# Designing a nanobody against a DUF1499 protein

How does a binder cover exposed hydrocarbon while accommodating the charges and backbone groups beside it? This site on a DUF1499 domain-containing protein from Synechococcales mixes leucine, isoleucine and proline with several glutamates across helix, strand and loop. Burying nonpolar surface generally pays, whereas taking water from a polar group is costly unless a new partner replaces it.

Target sequence: MLLALVFTAPGAARASLLHLEGAPPPDLGLHQEHISPCPSPAHCAREDWSVTNPAAALEKLLPAVLALEGIEIVETGSGYIHATATSRIFGFVDDLELHAAAADGVIEARSLSRVGDSDLGVNGRRLATLRRALEAA

Starting nanobody sequence: DVQLVESGGGLVQPGGSLRLSCAASESISSSPLMAWYRQGPGEQRELVAVIMNDGFKVYADSVKGRFTISRDNAKNMVYLLMSNLRPEDTAVYYCNRGNRDPWGQGTQVTVSS

Folding the sequences together gives this model.
């Protein structure tokens, strides 16, 4: 008799070839109205982007966010977006966070890998892609 | 998995209007956003419009002022009202939860005289 384990996590990428997804970071979300700092630079990137109107800038970024490889929006609200970016072959999951910090006149951005010793520059490149999209808008 | 069924496409003359509908198999009230995409012949799928759960809307520049996205969470429906249609709007139109599997089969819109 074959016992099949059924993973029931809604919206999660369950079909990765190597199952290297990892656990969600414990510091996701807003803490004291800010995105958390990077726990380590080895697999995380964090930038603040100065903008005149952070809420409007975040809205202009949304098409570029949705165009990122493997992206799924997990949460939106109150000028905050959390998305996951999942690699197709290995199932690596990065957590992307964007926050319109109106009081500070910035978009706060963080991209953090759930697993691995190094991100091979992926998180920094993801933020650079979004920064360029914001500047072109 | 949410199943999405697009409808309302068809053949229309330039300057015409169509209303696309998207029926979801499950409640969309908890979905952070819903979107319409389109794919023209030989082209990559592109974002057309987004509606966030708080009702805020974002449009591609090519359709601003001509297209309107809306959602009816009680009916699990998303709509795209297209007006002043142009030949370059010819495409298969898809609704989606934000570039996520699964995708529906889409609905064909053809703008031709």
């Amino acid at each position: 008799m074959l016992l099949a384990l059924v993973f029931t996590a809604p919206g999660a990428a369950r079909a990765s070839l190597l199952h290297l997804e990892g656990a969600p970071p414990p510091d996701l979300g807003l803490h004291q109205e800010h995105i958390s700092p990077c726990p380590s630079p080895a697999h995380c990137a964090r930038e603040d982007w100065s903008v005149t109107n952070p809420a409007a800038a975040l809205e202009k970024l949304l098409p570029a966010v949705l165009a990122l490889e493997g992206i799924e929006i997990v949460e939106t609200g109150s000028g905050y977006i959390h998305a996951t970016a999942t690699s197709r072959i290995f199932g690596f999951v990065d957590d992307l966070e964007l926050h319109a910090a109106a009081a500070d006149g910035v978009i706060e951005a963080r991209s953090l890998s759930r697993v691995g010793d190094s991100d091979l520059g992926v998180n920094g490149r993801r933020l650079a892609t979004l920064r360029r999209a914001l500047e072109a808008a | 998995d949410v199943q999405l069924v697009e409808s309302g496409g068809g053949l229309v003359q330039p300057g015409g209007s169509l209303r696309l509908s998207c029926a979801a198999s499950e409640s969309i009230s908890s979905s952070p956003l819903m979107a319409w995409y389109r794919q023209g012949p030989g082209e990559q799928r592109e974002l057309v419009a987004v509606i966030m759960n708080d009702g805020f809307k974002v449009y591609a520049d090519s359709v601003k002022g001509r297209f309107t996205i809306s959602r009816d969470n009680a009916k699990n429906m998303v709509y795209l009202l297209m007006s002043n249609l142009r030949p370059e709007d010819t495409a298969v139109y898809y609704c989606n939860r934000g570039n996520r599997d699964p995708w529906g089969q889409g609905t064909q819109v053809t703008v031709s005289s």

All structures and outcomes here come from computational prediction rather than measurement. Residues are numbered sequentially along each chain, without an antibody numbering scheme. Every replacement is in the binder, and each mutant is compared with the parent, the best design so far.

## Pro32 to Met and Leu33 to Trp

For binding to the target, Pro32 to Met with Leu33 to Trp is predicted to be detrimental. Both original CDR1 residues rest against target Ile73, and the mutant has no reliable modelled placement. Two larger side chains may crowd this spot, though neither can be blamed alone. The parent stays.

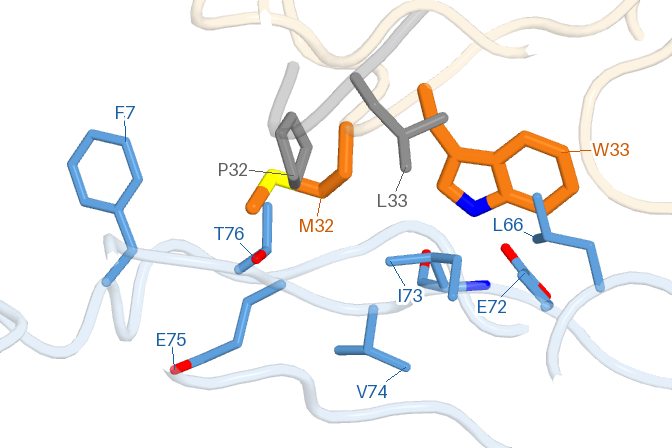
Pro32 to Met and Leu33 to Trp near target Leu66 and Glu72 through Thr76, with old side chains gray, new ones orange and target residues blue. Dashes in these pictures mark polar contacts in a single prediction; the discussion ignores those that don't recur across predictions.

## Ser31 to Ile and Met52 to Ser

The predicted binding outlook for Ser31 to Ile with Met52 to Ser is positive. Position 31, in CDR1, makes no lasting contact with either side chain. In CDR2, Met52 lies against target Leu62 and Thr76, while serine only grazes Thr76. The contacts do not explain the gain or show which replacement supplies it. Both are carried forward.

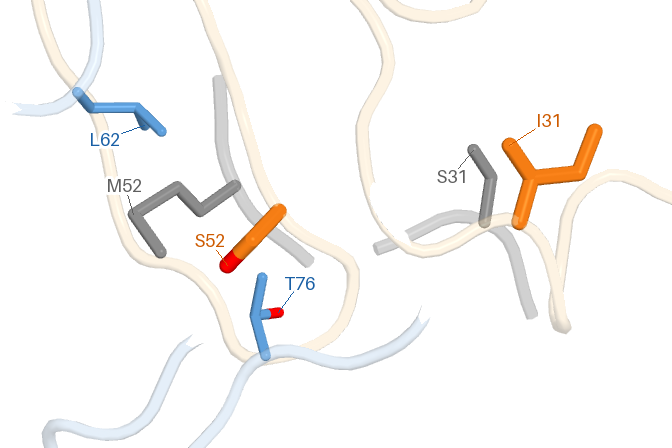
Met52 to Ser and Ser31 to Ile, with target Leu62 and Thr76.

## Arg100 to His

The Arg100 to His mutant shows reduced predicted binding. In CDR3, arginine leans on target Glu72 and forms a salt bridge with it. Histidine is shorter and mostly uncharged, so it probably cannot keep that pairing, although the mutant's placement is uncertain. Arg100 stays.

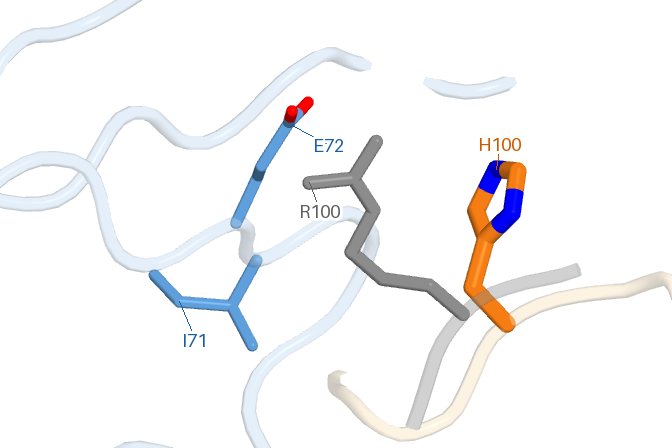
Arg100 to His, laid onto the parent's pose beside target Ile71 and Glu72.

## Asp101 to Arg

The computed effect of Asp101 to Arg on binding is about neutral. Neither side chain at this CDR3 position holds a steady contact, which may be why reversing the charge matters so little here. The parent keeps Asp101.

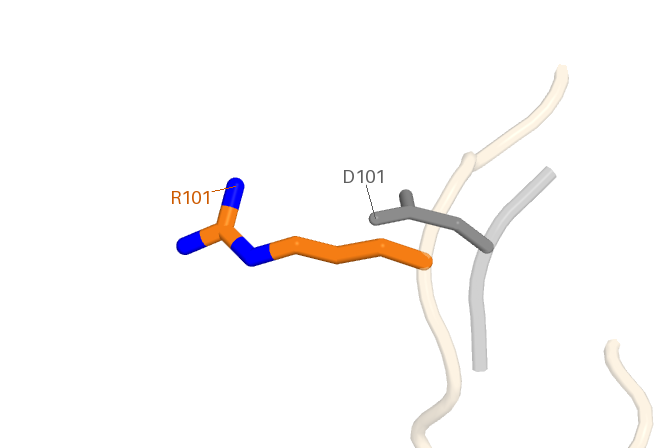
Asp101 to Arg, with no target residue near enough to draw.

## Gly98 to Ala

For predicted binding, Gly98 to Ala is strongly detrimental. This CDR3 glycine brushes target Leu66 and Ile71, and with alanine no dependable complex emerges. There may be no room for a methyl group, or the loop may need backbone angles that glycine adopts more easily. Gly98 is retained.

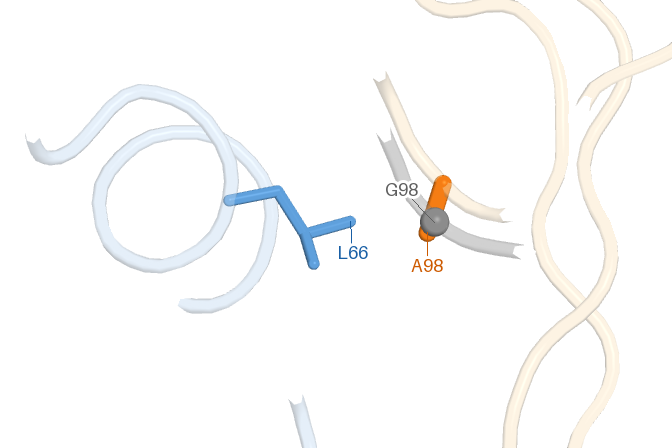
Gly98 to Ala beside target Leu66.

## Leu33 to Ile

Leu33 to Ile has a positive predicted binding outlook. Isoleucine keeps the contacts with target Leu66 and Ile73 but gives up Leu62, while binder Asn53 gains a hydrogen bond to target Thr76. Moving the branch point nearer the backbone may let the neighbouring loop settle differently. This mutant becomes the parent.

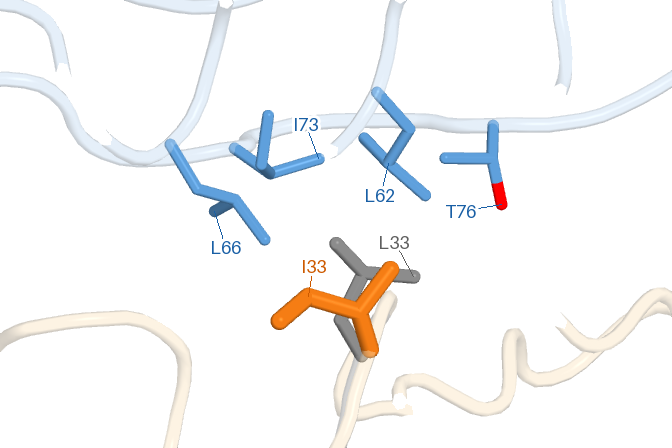
Leu33 to Ile among target Leu62, Leu66, Ile73 and Thr76.

## Ile33 to Ala

The Ile33 to Ala mutant shows greatly reduced predicted binding. Alanine still meets target Ile73 but no longer reaches Leu66, and binder Val58 leaves target Glu59.

Other contacts appear: binder Tyr37 hydrogen-bonds to the backbone of target Leu66, binder Leu47 touches that leucine, and binder Arg97 pairs with target Glu72. In this parent, they apparently fail to repay the lost packing. Ile33 stays.

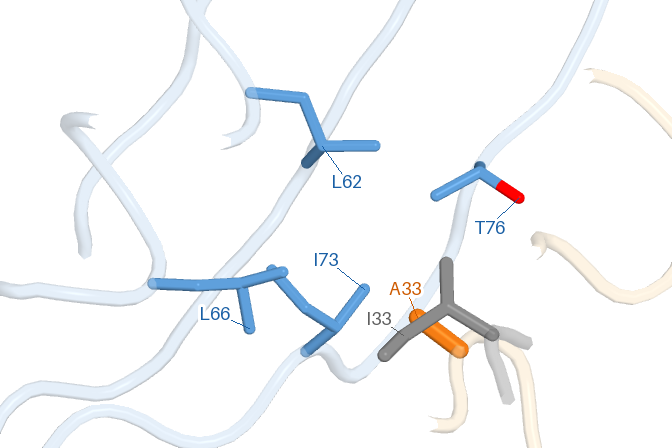
Ile33 to Ala among target Leu62, Leu66, Ile73 and Thr76.

## Pro32 to Asp

The expected effect of Pro32 to Asp on binding is strongly detrimental. Proline lies along the target strand at Ile73, Val74 and Glu75, and the mutant cannot be placed with confidence. Aspartate removes a rigid nonpolar ring and may also repel target Glu75. Pro32 is kept.

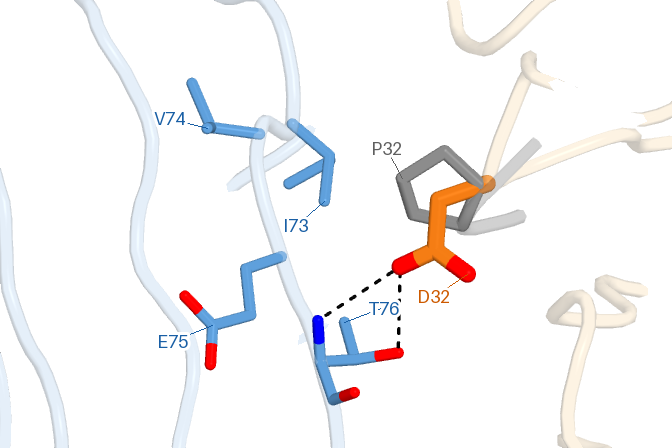
Pro32 to Asp beside target Ile73 through Thr76.

## Asn99 to Asp

For binding to the target, Asn99 to Asp is predicted to be detrimental. The CDR3 asparagine hydrogen-bonds to the backbone of target Leu66, which aspartate merely skims. The likely reason is that an amide can donate a hydrogen bond to a carbonyl and a carboxylate cannot. Asn99 remains.

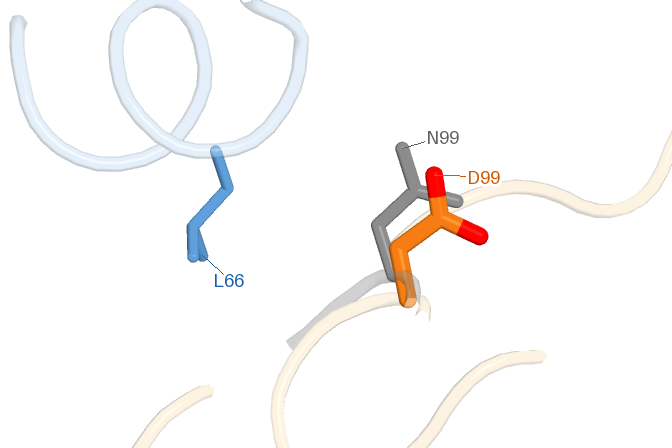
Asn99 to Asp beside target Leu66.

## Pro32 to Ser and Asn99 to Val

The modelled binding outlook for Pro32 to Ser with Asn99 to Val is strongly negative. The pair removes both the ring that covers the target strand and the amide that bonds to target Leu66, leaving no trustworthy arrangement of the complex. Either loss could matter, and neither replacement is kept.

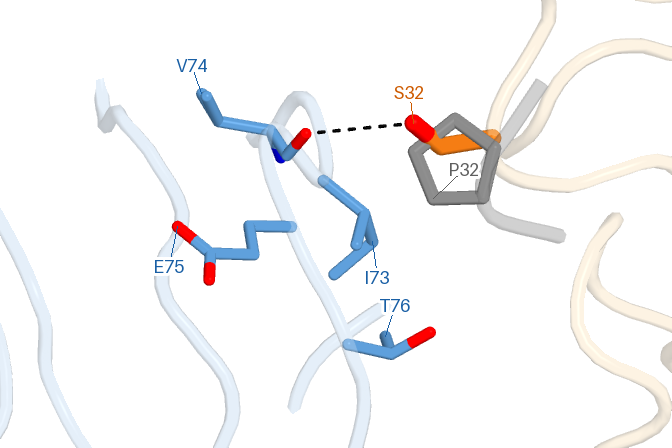
Pro32 to Ser beside target Ile73 through Thr76.

## Arg100 to Tyr

The Arg100 to Tyr mutant shows weaker computed binding. Tyrosine lies against target Arg14 and Glu72 but cannot form arginine's salt bridge. Binder Arg97 picks up a bridge to that glutamate, apparently without compensating. Together with the histidine result, this suggests that positive charge is useful at position 100 itself. Arg100 stays.

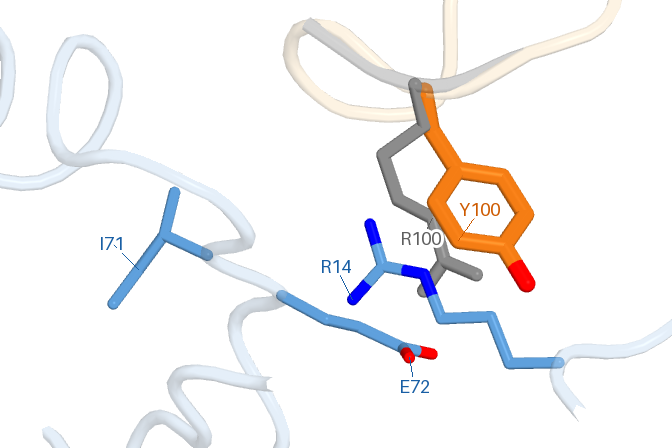
Arg100 to Tyr with target Arg14, Ile71 and Glu72.

## Phe56 to Lys

The predicted effect of Phe56 to Lys on binding is strongly detrimental. In CDR2, the ring's packing against target Glu59 and Leu62 gives way to a salt bridge with Glu59. Binder Val50, Asn53 and Val58 lose their respective contacts with target Leu62, Thr76 and Glu59, although binder Tyr37 and Asn99 gain hydrogen bonds to the target backbone.

An ion pair must compete with water, and this one may be too little return for the disturbed packing. The parent is unchanged.

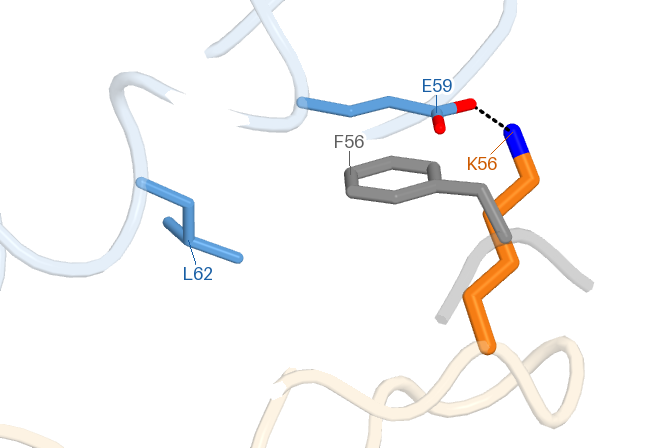
Phe56 to Lys beside target Glu59 and Leu62.

## Ile33 to Ala and Phe56 to Thr

For predicted binding, Ile33 to Ala with Phe56 to Thr is beneficial. Ala33 keeps target Ile73 but loses Leu66, and Thr56 keeps target Glu59 but loses Leu62. Binder Tyr37 gains a hydrogen bond to the target Leu66 backbone as binder Asn99 gives one up, and binder Arg97 forms a salt bridge with target Glu72. Binder Asn53 and Val58 release target Thr76 and Glu59, respectively.

Ala33 alone fares much worse in the same parent, so Thr56 rescues it, though Thr56 alone is untested. Perhaps shrinking both side chains lets the nanobody reseat more comfortably. Both replacements enter the parent.

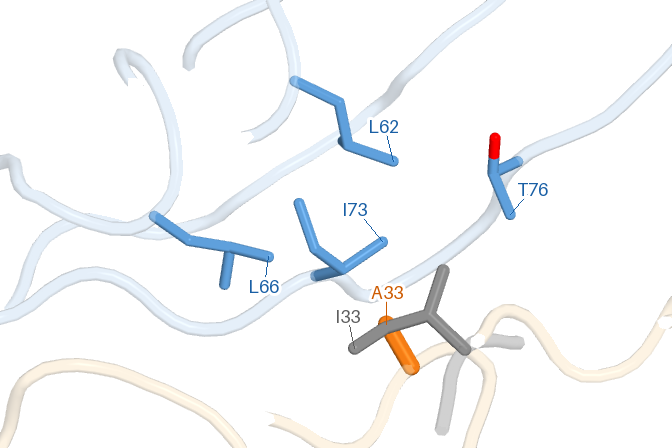
Ile33 to Ala with target Leu62, Leu66, Ile73 and Thr76.

## Pro32 to Phe and Asn99 to Tyr

Pro32 to Phe with Asn99 to Tyr has a strongly negative predicted binding outlook. In the parent, Pro32 still covers the target strand. Binder Asn99 now hydrogen-bonds to the backbone of target Ala67 and Leu68, while its own backbone pairs with that of target Gly70 and Ile71. The mutant finds no convincing fit, possibly because one or both aromatic rings are too bulky. Neither is kept.

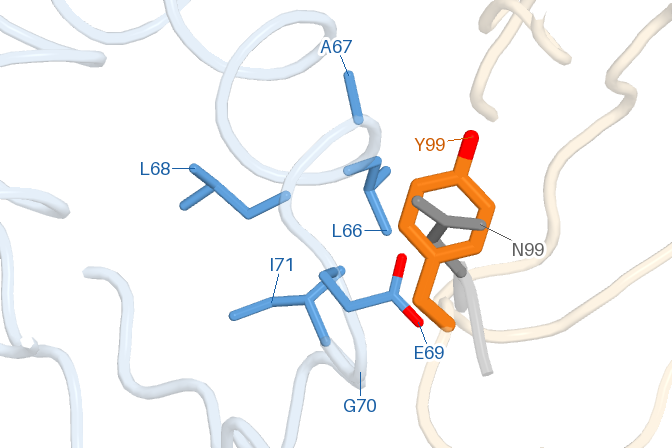
Asn99 to Tyr, laid onto the parent's pose beside target Leu66 through Ile71.

## Thr56 to Arg

The Thr56 to Arg mutant shows sharply reduced predicted binding. Threonine sits against target Glu59, whereas arginine's contacts cannot be reliably assigned. As with lysine, a long cationic side chain seems to suit this position poorly despite the nearby acid. Thr56 stays.

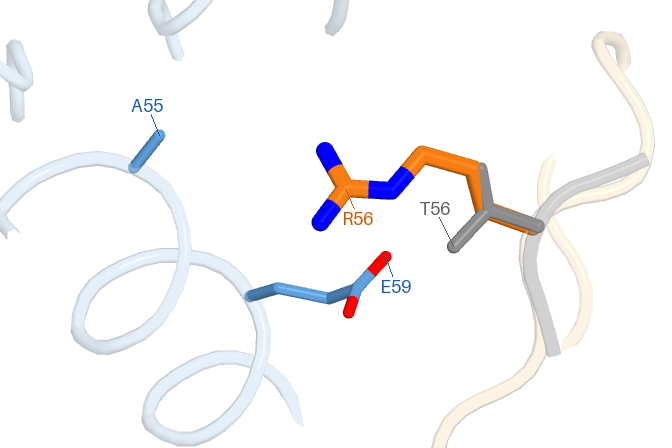
Thr56 to Arg, laid onto the parent's pose near target Ala55 and Glu59.

## Ser52 to Leu

The computed effect of Ser52 to Leu on binding is favorable. Serine hardly reaches target Leu62 and Thr76, while leucine nestles against Leu62. Binder Val58 also gains contact with that leucine as binder Val50 loses it. Better nonpolar burial plausibly outweighs a new approach of like charges, binder Arg100 and target Arg14.

Size alone may not be the explanation, since methionine also reaches target Leu62 in the starting design, with a different shape and different neighbours. Leu52 is carried forward.

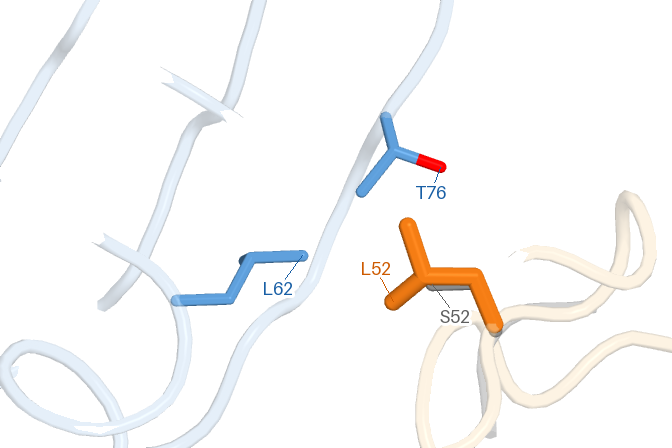
Ser52 to Leu beside target Leu62 and Thr76.

## What this target wants from a binder

The best design overall is: DVQLVESGGGLVQPGGSLRLSCAASESISSIPAMAWYRQGPGEQRELVAVILNDGTKVYADSVKGRFTISRDNAKNMVYLLMSNLRPEDTAVYYCNRGNRDPWGQGTQVTVSS

It carries Ser31 to Ile, Leu33 to Ala, Met52 to Leu and Phe56 to Thr. Its predicted binding is far better than the starting design's, and its interface is modelled with confidence.

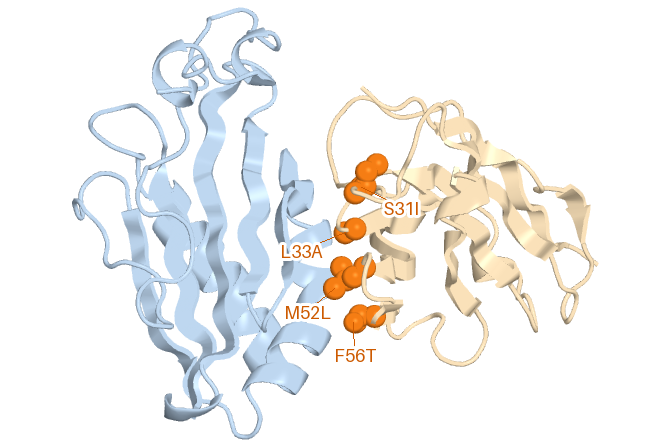
The final complex, with the target pale blue, the binder pale orange and side chains that differ from the start as orange spheres.

The predictions favor nonpolar cover for target Leu62, Pro63 and Leu66, supplied by binder Leu47, Val50, Leu52 and Val58. They favor proline at binder position 32, against target Ile73 and Val74. Position 33 depends on context: isoleucine suits the Phe56 background, while alanine succeeds alongside the small, uncharged Thr56.

Around this packing, the models favor specific polar partners. Binder Tyr37 and Asn99 hydrogen-bond to the target backbone, and binder Arg97 and Arg100 pair with target Glu72. Binder Asp1 and Asp101 form salt bridges with target Arg14 and Arg88, respectively, though their value is not established.

The predictions argue against enlarging Gly98, replacing Pro32, losing the amide of Asn99 or the charge of Arg100, and putting lysine or arginine at position 56. They also suggest that a replacement that fails alone can be worth revisiting once another part of the interface changes.